# Design review: a nanobody against a bacterial conjugal transfer protein

The target is a bacterial conjugal transfer protein, or possibly one domain of it.

Target sequence: MPVHLPPDLNQTRAVCIEAASARYQVPAALIRAVIRQENGCGKRGATNKNGTTDLGCMQINSSHLPWLRGYGITATLVQNDDCLNIQLGAYLLRRSLDAGPDFWRGVGGYNSGTYSAKKEAVNKHYRMQVWDHLVNIWQGR

The site is a mostly helical surface with a short loop alongside, presenting aromatic, aliphatic and charged side chains. The binder is a nanobody, numbered sequentially along its chain.

Starting design: EVQLVESGGGLVQTGDSLRLSCAASGSTVPFYLAAWFRQAPGKQRELVARVSDGGDTKYADFAKVRFTISRDTAKQTVYLQMSSLRPEDTAVYYCAVFTRSSDYWGQGTQVTVSS

Here is the predicted structure of the unmutated complex.
Amino acid sequence: MPVHLPPDLNQTRAVCIEAASARYQVPAALIRAVIRQENGCGKRGATNKNGTTDLGCMQINSSHLPWLRGYGITATLVQNDDCLNIQLGAYLLRRSLDAGPDFWRGVGGYNSGTYSAKKEAVNKHYRMQVWDHLVNIWQGR
Amino acid sequence: EVQLVESGGGLVQTGDSLRLSCAASGSTVPFYLAAWFRQAPGKQRELVARVSDGGDTKYADFAKVRFTISRDTAKQTVYLQMSSLRPEDTAVYYCAVFTRSSDYWGQGTQVTVSS
């Protein structure tokens, strides 16, 4: 049976994931699951309807670029530097977890933003997909 | 350190019910996700059921009708109610939890279902 390694099992990315996990206190397995769900490593993202794009491994939305430029971080770096991308994704994921009414709705908020009842369906779709990736990671898959 | 203690396993007959329990020893850290897995001899470990801190559940196909996962947040305990047990349910059942700091696994409890 042919095996294609998941993007989070790349050796360079694995090191970056552990570092980001330690820095932002986000479980490494969750970062891995989000990377699998976003499926953006090494891929060029499409333009969203609102004119933004999603960049790199953790699909960092380009709406963050104005404040990132204050730290010398360019769109090219966010797209192409996996470790920077994963650090930024873990930071944003940490904020989403802190803002959610519970942990897994916080996970869903990484995708759909600040939780509200009208967002339940879209939040649930995302959080359940991430959870399925997490269970696979627990099983060594 | 969190240690998980499974209980409720044993030898039962086809058609019997069992309730498995999984409790944290000496700790009250929140469980963001809890799951039951099982492993029969010579087989891969497989998901039975899971429950999240927000109340979401999901079951393996073989478990959807006969098993119910639940949690008691006050006791930090996770349960697996198993009904209509069959010999093919014979396995070691493991509890696993996901917390803010790490994931933890119990040592397992044996369930043996005889004819």

Structures and outcomes alike are computed, with each shift in binding reflecting a model's prediction of the interface rather than a measurement. Each round alters the incumbent, the best design so far.

## Round 1: D103E

After D103E, the binder is predicted to bind more loosely. In CDR3, D103 lies against target W138, whereas the longer glutamate only grazes it. Binder R100 gains a salt bridge to target D98, apparently too little to compensate. D103 stays.

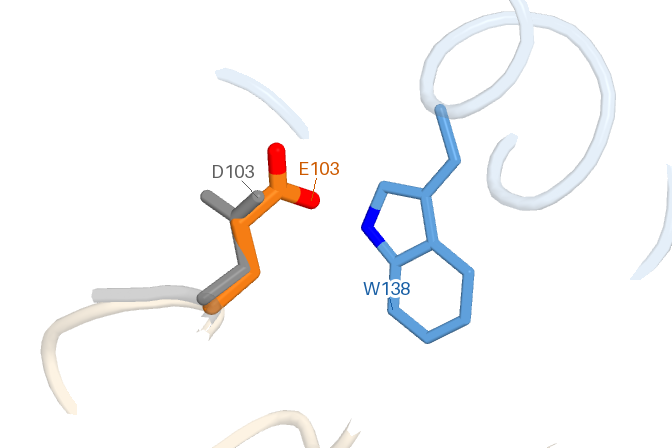
D103E beside target W138, with the old side chain gray, the new one orange and target residues blue. Throughout, dashed lines are the polar contacts of just the one model drawn; the text goes by what most predictions agree on, which may be fewer bonds.

## Round 2: T99V

Binding to the target under T99V is predicted to be preserved. This CDR3 threonine only brushes target P27, and the similarly shaped valine makes no lasting contact, so the hydroxyl seems dispensable. The incumbent stands.

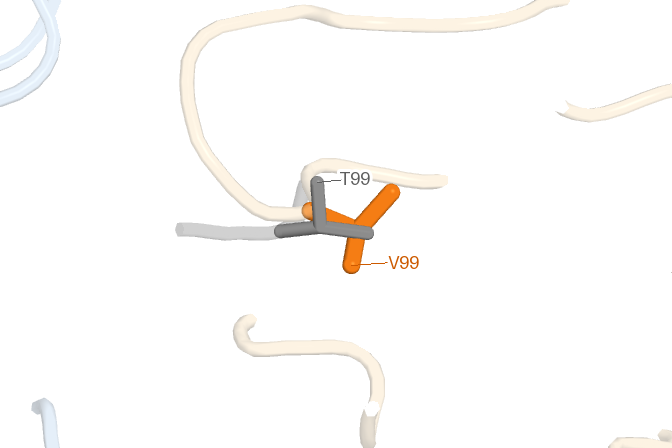
T99V, with no target residue near enough to draw.

## Round 3: G54S

G54S appears detrimental to predicted binding. The CDR2 glycine skims target D102 and R105, while serine forms a backbone hydrogen bond to the latter. Binder D56 also gains a salt bridge to target K124. These additions do not explain the decline, and G54 stays.

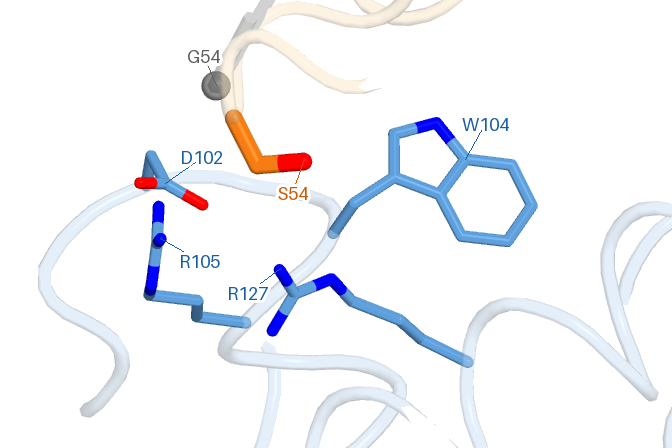
G54S with target D102, W104, R105 and R127.

## Round 4: T99I

Binding-wise, the T99I variant is predicted to be essentially unchanged. Like valine, isoleucine gives up the faint contact with target P27 and finds no stable partner, so its extra hydrophobic surface seems to go unused. The starting design remains the incumbent.

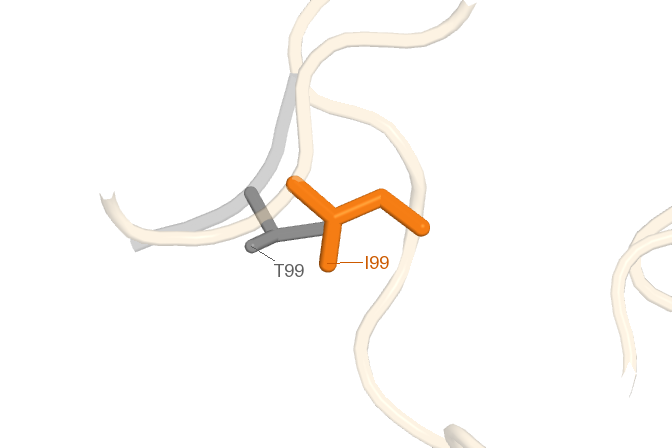
T99I, with no target residue within drawing range.

## Round 5: D53K

After D53K, the binder is expected to bind far more loosely. In CDR2, D53 rests on target F103 and hydrogen-bonds to its backbone, but sits near the like charge of target D102. Lysine might be expected to relieve that repulsion, yet the model cannot place the variant reliably, leaving the cause uncertain. The change is dropped.

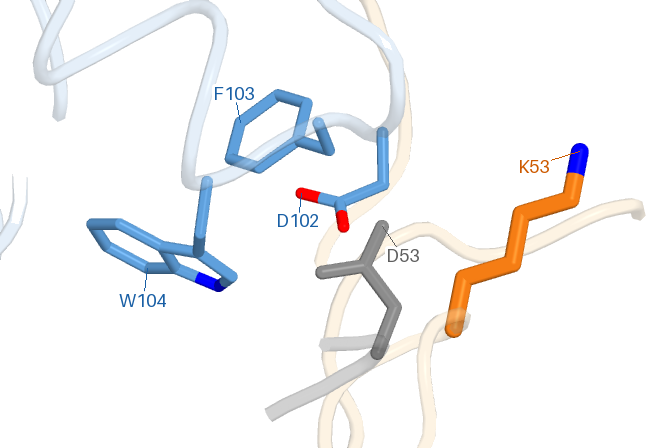
D53K with target D102, F103 and W104.

## Round 6: S52H

Binding to the target under S52H is predicted to be impaired. Serine in CDR2 touches target W104, and histidine reaches both that ring and target W131. The added contact does not account for the loss, though a bulky ring may fit awkwardly here. S52 stays.

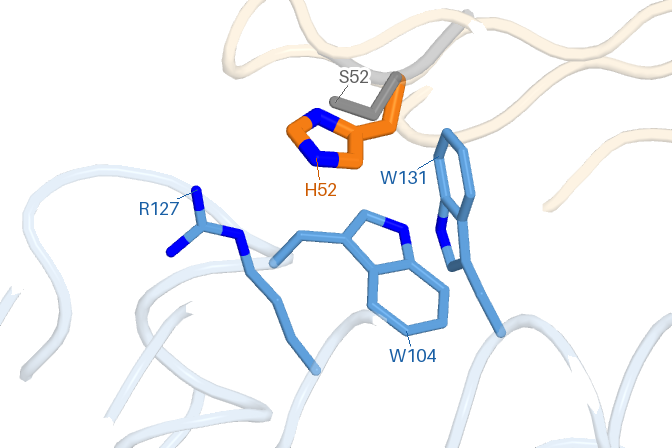
S52H with target W104, R127 and W131.

## Round 7: F98L

F98L appears beneficial to predicted binding. This CDR3 residue sits among target P27, F103, L134 and W138, and leucine keeps them all while adding target W104. A smaller, branched side chain plausibly fits this hydrophobic cluster better.

Nearby, binder D103 gains a hydrogen bond to target W138, binder S101 meets target Q25, and binder R100 pairs with target D98. In CDR2, D53 loses both its hydrogen bond and its unfavorable proximity to target D102, and D56 loses its salt bridge to target R127. F98L is carried forward.

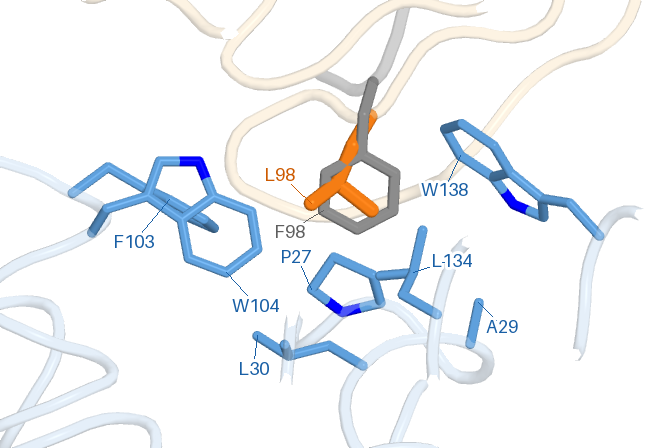
F98L amid target P27, F103, W104, L134 and W138.

## Round 8: A96D/D103N

Binding-wise, the A96D/D103N variant is predicted to be impaired. Both CDR3 positions still touch target W138, but N103 lacks aspartate's hydrogen bond, and binder W105 loses contact with that ring. The missing bond or the new charge against an aromatic surface could be responsible. Neither change is kept.

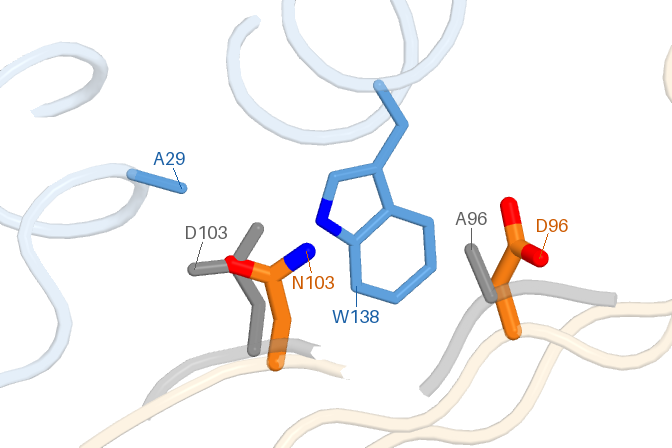
A96D/D103N with target A29 and W138.

## Round 9: L33F/T99A

After L33F/T99A, the binder is predicted to bind tighter. In CDR1, L33 contacts target W104, W131 and W138. Phenylalanine keeps the first two and trades the third for target R127 and M128, and its broad ring may suit the tryptophans. Alanine, like threonine, only skims target P27 and F103. Neither change is tested alone, so the gain belongs to the pair, and both enter the incumbent.

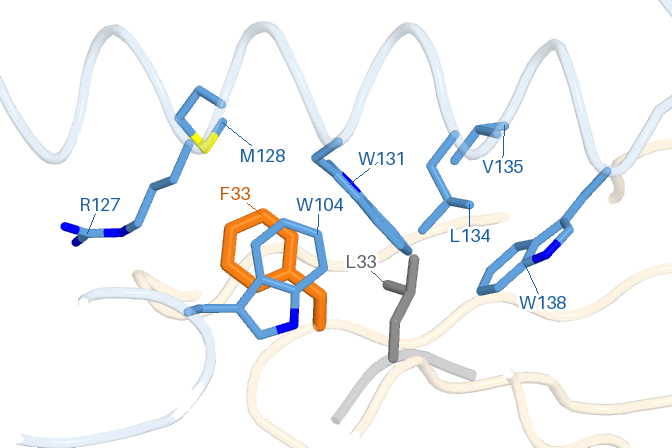
L33F among target W104, R127, M128, W131 and W138.

## Round 10: A34L/S101G

Binding to the target under A34L/S101G is predicted to be impaired. In CDR1, leucine loses alanine's marginal contact with target W131. In CDR3, glycine exchanges serine's packing against target Q25 for glancing contacts with target S21 and Q25 to P27. Either could cause the decline, and both are dropped.

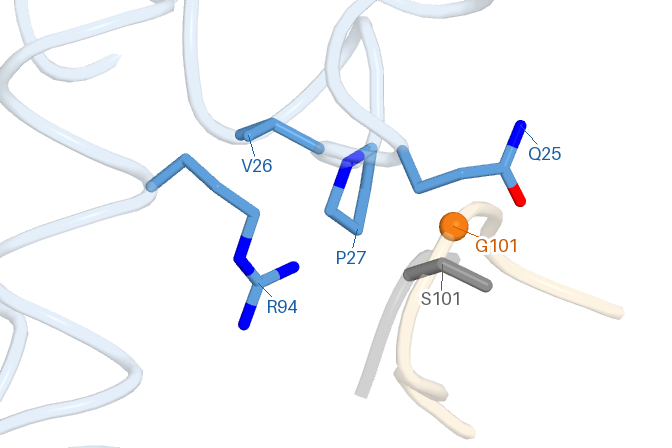
S101G with target Q25, V26, P27 and R94.

## Round 11: L98F

L98F appears strongly detrimental to predicted binding. The restored phenylalanine keeps most of leucine's partners and forms a backbone hydrogen bond to target W104, but loses target L30. Binder S101 also leaves target Q25, and binder D103 loses its hydrogen bond to target W138. This mirrors round 7 and suggests that the ring unsettles the rest of CDR3. L98 stays.

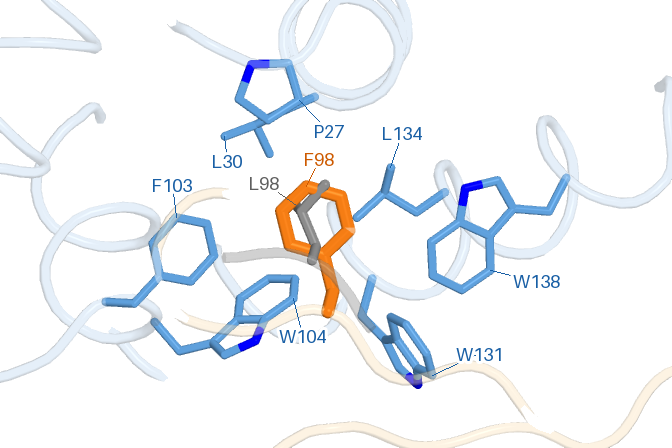
L98F amid target P27, L30, F103, W104 and W138.

## Round 12: A99V

Binding-wise, the A99V variant is predicted to be impaired. Alanine brushes target P27 and F103, valine only the former, which is too small a difference to explain much. Valine matched threonine in round 2, so the reshaped CDR3 may prefer alanine to either branched residue. A99 stays.

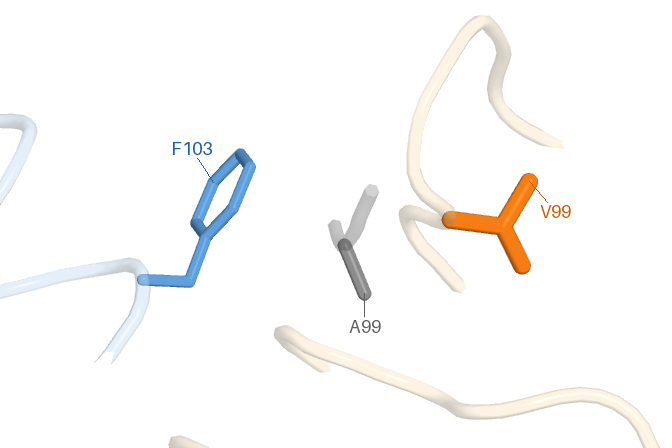
A99V beside target F103.

## Round 13: L98P

After L98P, the binder is expected to bind far more loosely. Proline picks up target W131 but loses target P27 and L30, and binder S101 again leaves target Q25. Its short, rigid ring probably cannot span the cluster and may distort CDR3, so being smaller than phenylalanine is not enough. Leucine is retained.

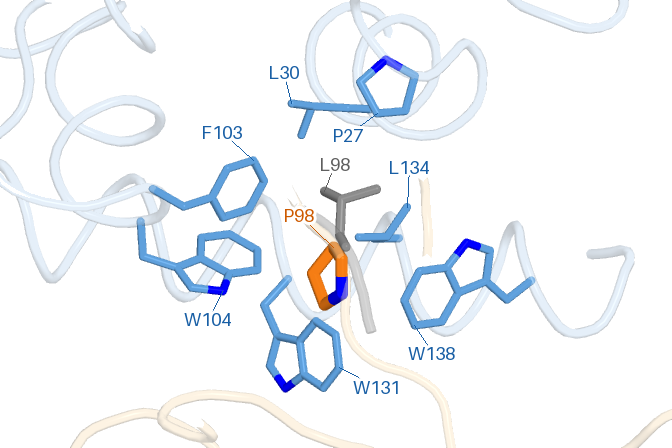
L98P amid target P27, L30, W104, W131 and W138.

## Round 14: S101R

Binding to the target under S101R is predicted to be preserved. Arginine lies against target Q25 as serine does, with no new partner for its charge. This position seems to have room for a long polar side chain without rewarding it. The incumbent keeps serine.

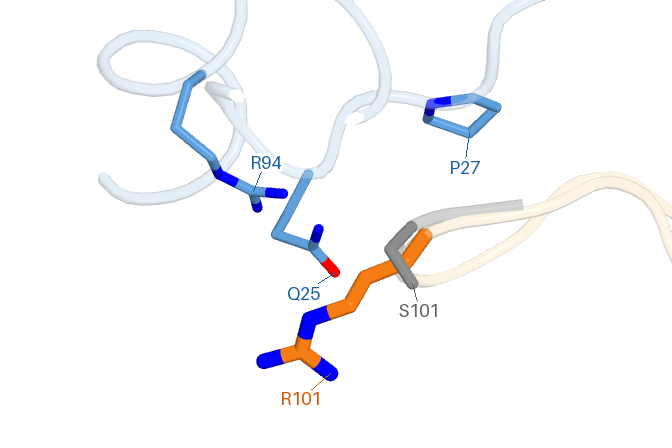
S101R with target Q25, P27 and R94.

## Round 15: R100V/S101T

R100V/S101T appears detrimental to predicted binding. Binder R100 makes a backbone hydrogen bond to target R94 that valine lacks, and threonine only grazes target Q25, where serine sits snugly. Adjacent branched residues may hold CDR3 away from the target's loop, though their effects cannot be separated. Both are discarded.

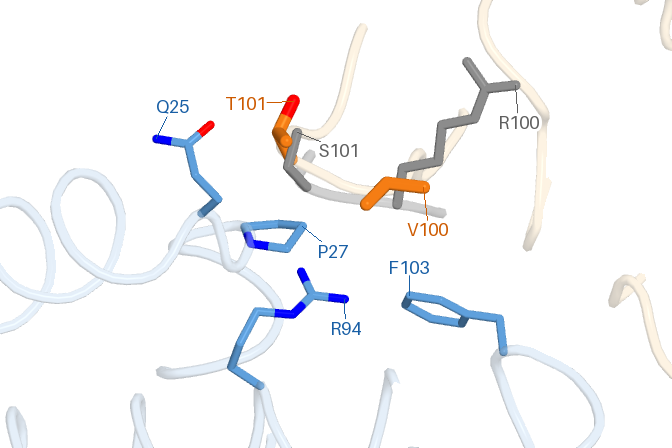
R100V/S101T with target Q25, P27, R94 and F103.

## Round 16: G54E

Binding-wise, the G54E variant is predicted to be improved. Glycine has no consistent target contact in the incumbent, while glutamate forms a salt bridge with target R127 and lies against target W131. Its reach and charge plausibly supply what serine could not in round 3.

Binder S101 also gains a hydrogen bond to the backbone of target Q25, although binder R50 loses its contacts with target W131 and D132. G54E joins the incumbent.

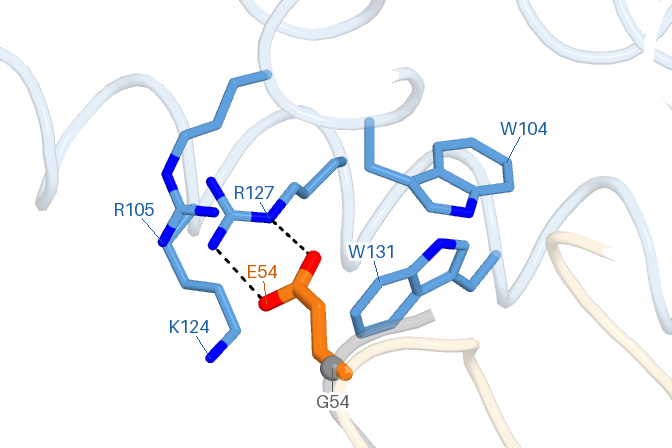
G54E with target K124, R127 and W131, the old binder laid onto the new pose.

## Round 17: A35F/S101L

After A35F/S101L, the binder is predicted to bind far more loosely. In CDR1, A35 touches target W138, and phenylalanine extends to target W131 and V135. Meanwhile binder F33 and F37 lose target V135, and binder Y32 loses its packing on target W104, which suggests crowding. Leucine still meets target Q25 but lacks serine's hydrogen bond. Either change could be responsible, and neither is kept.

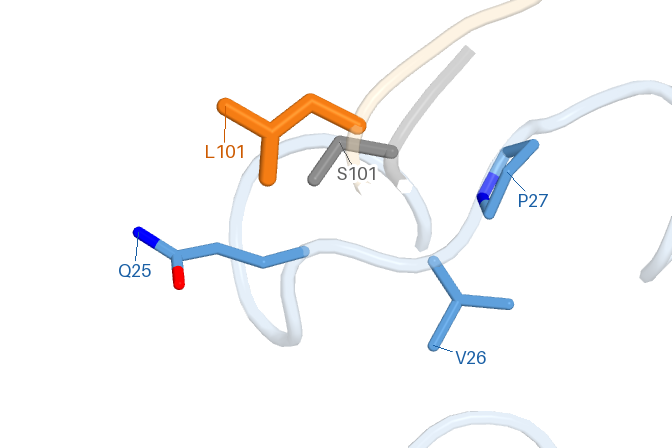
S101L with target Q25, V26 and P27.

## The final design

The best design is the incumbent from round 16, carrying L33F/G54E/F98L/T99A. It is predicted to bind far better than the starting design, with a confidently modelled interface.

Final sequence: EVQLVESGGGLVQTGDSLRLSCAASGSTVPFYFAAWFRQAPGKQRELVARVSDEGDTKYADFAKVRFTISRDTAKQTVYLQMSSLRPEDTAVYYCAVLARSSDYWGQGTQVTVSS

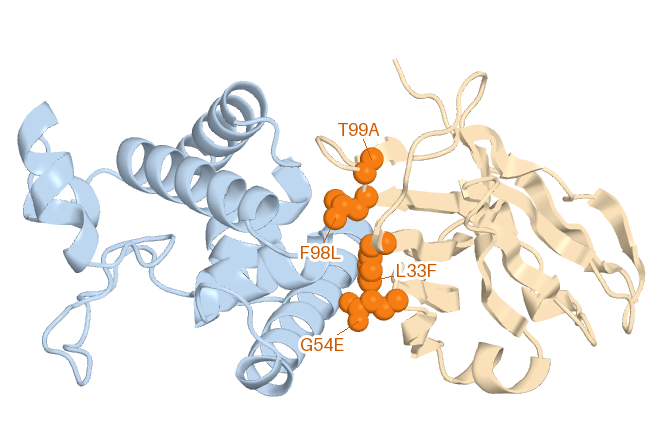
The final complex, with the target pale blue, the binder pale orange and side chains that differ from the start as orange spheres.

## What this target wants

The predictions favor close hydrophobic packing over target F103, W104, W131, L134, V135 and W138. Leucine at binder position 98 has the clearest support, outperforming both phenylalanine and proline. Binder F33, favored together with A99, spans the three tryptophans in the final model, flanked by binder Y32 and framework residues F37 and W105.

Around this core, the predictions favor well-placed polar groups: binder E54 pairing with target R127, and binder D103 hydrogen-bonding to target W138. Binder K58 and R100 also form salt bridges with target D132 and D98, respectively. Binder position 101 accepts serine or arginine against target Q25.

They favor keeping binder positions 52 and 99 small, and probably 35 and 96, although the evidence for those comes from paired changes. Lysine at binder position 53 and glutamate at 103 are best avoided. Extra contacts alone are a poor guide, since several variants gain them while predicted binding falls.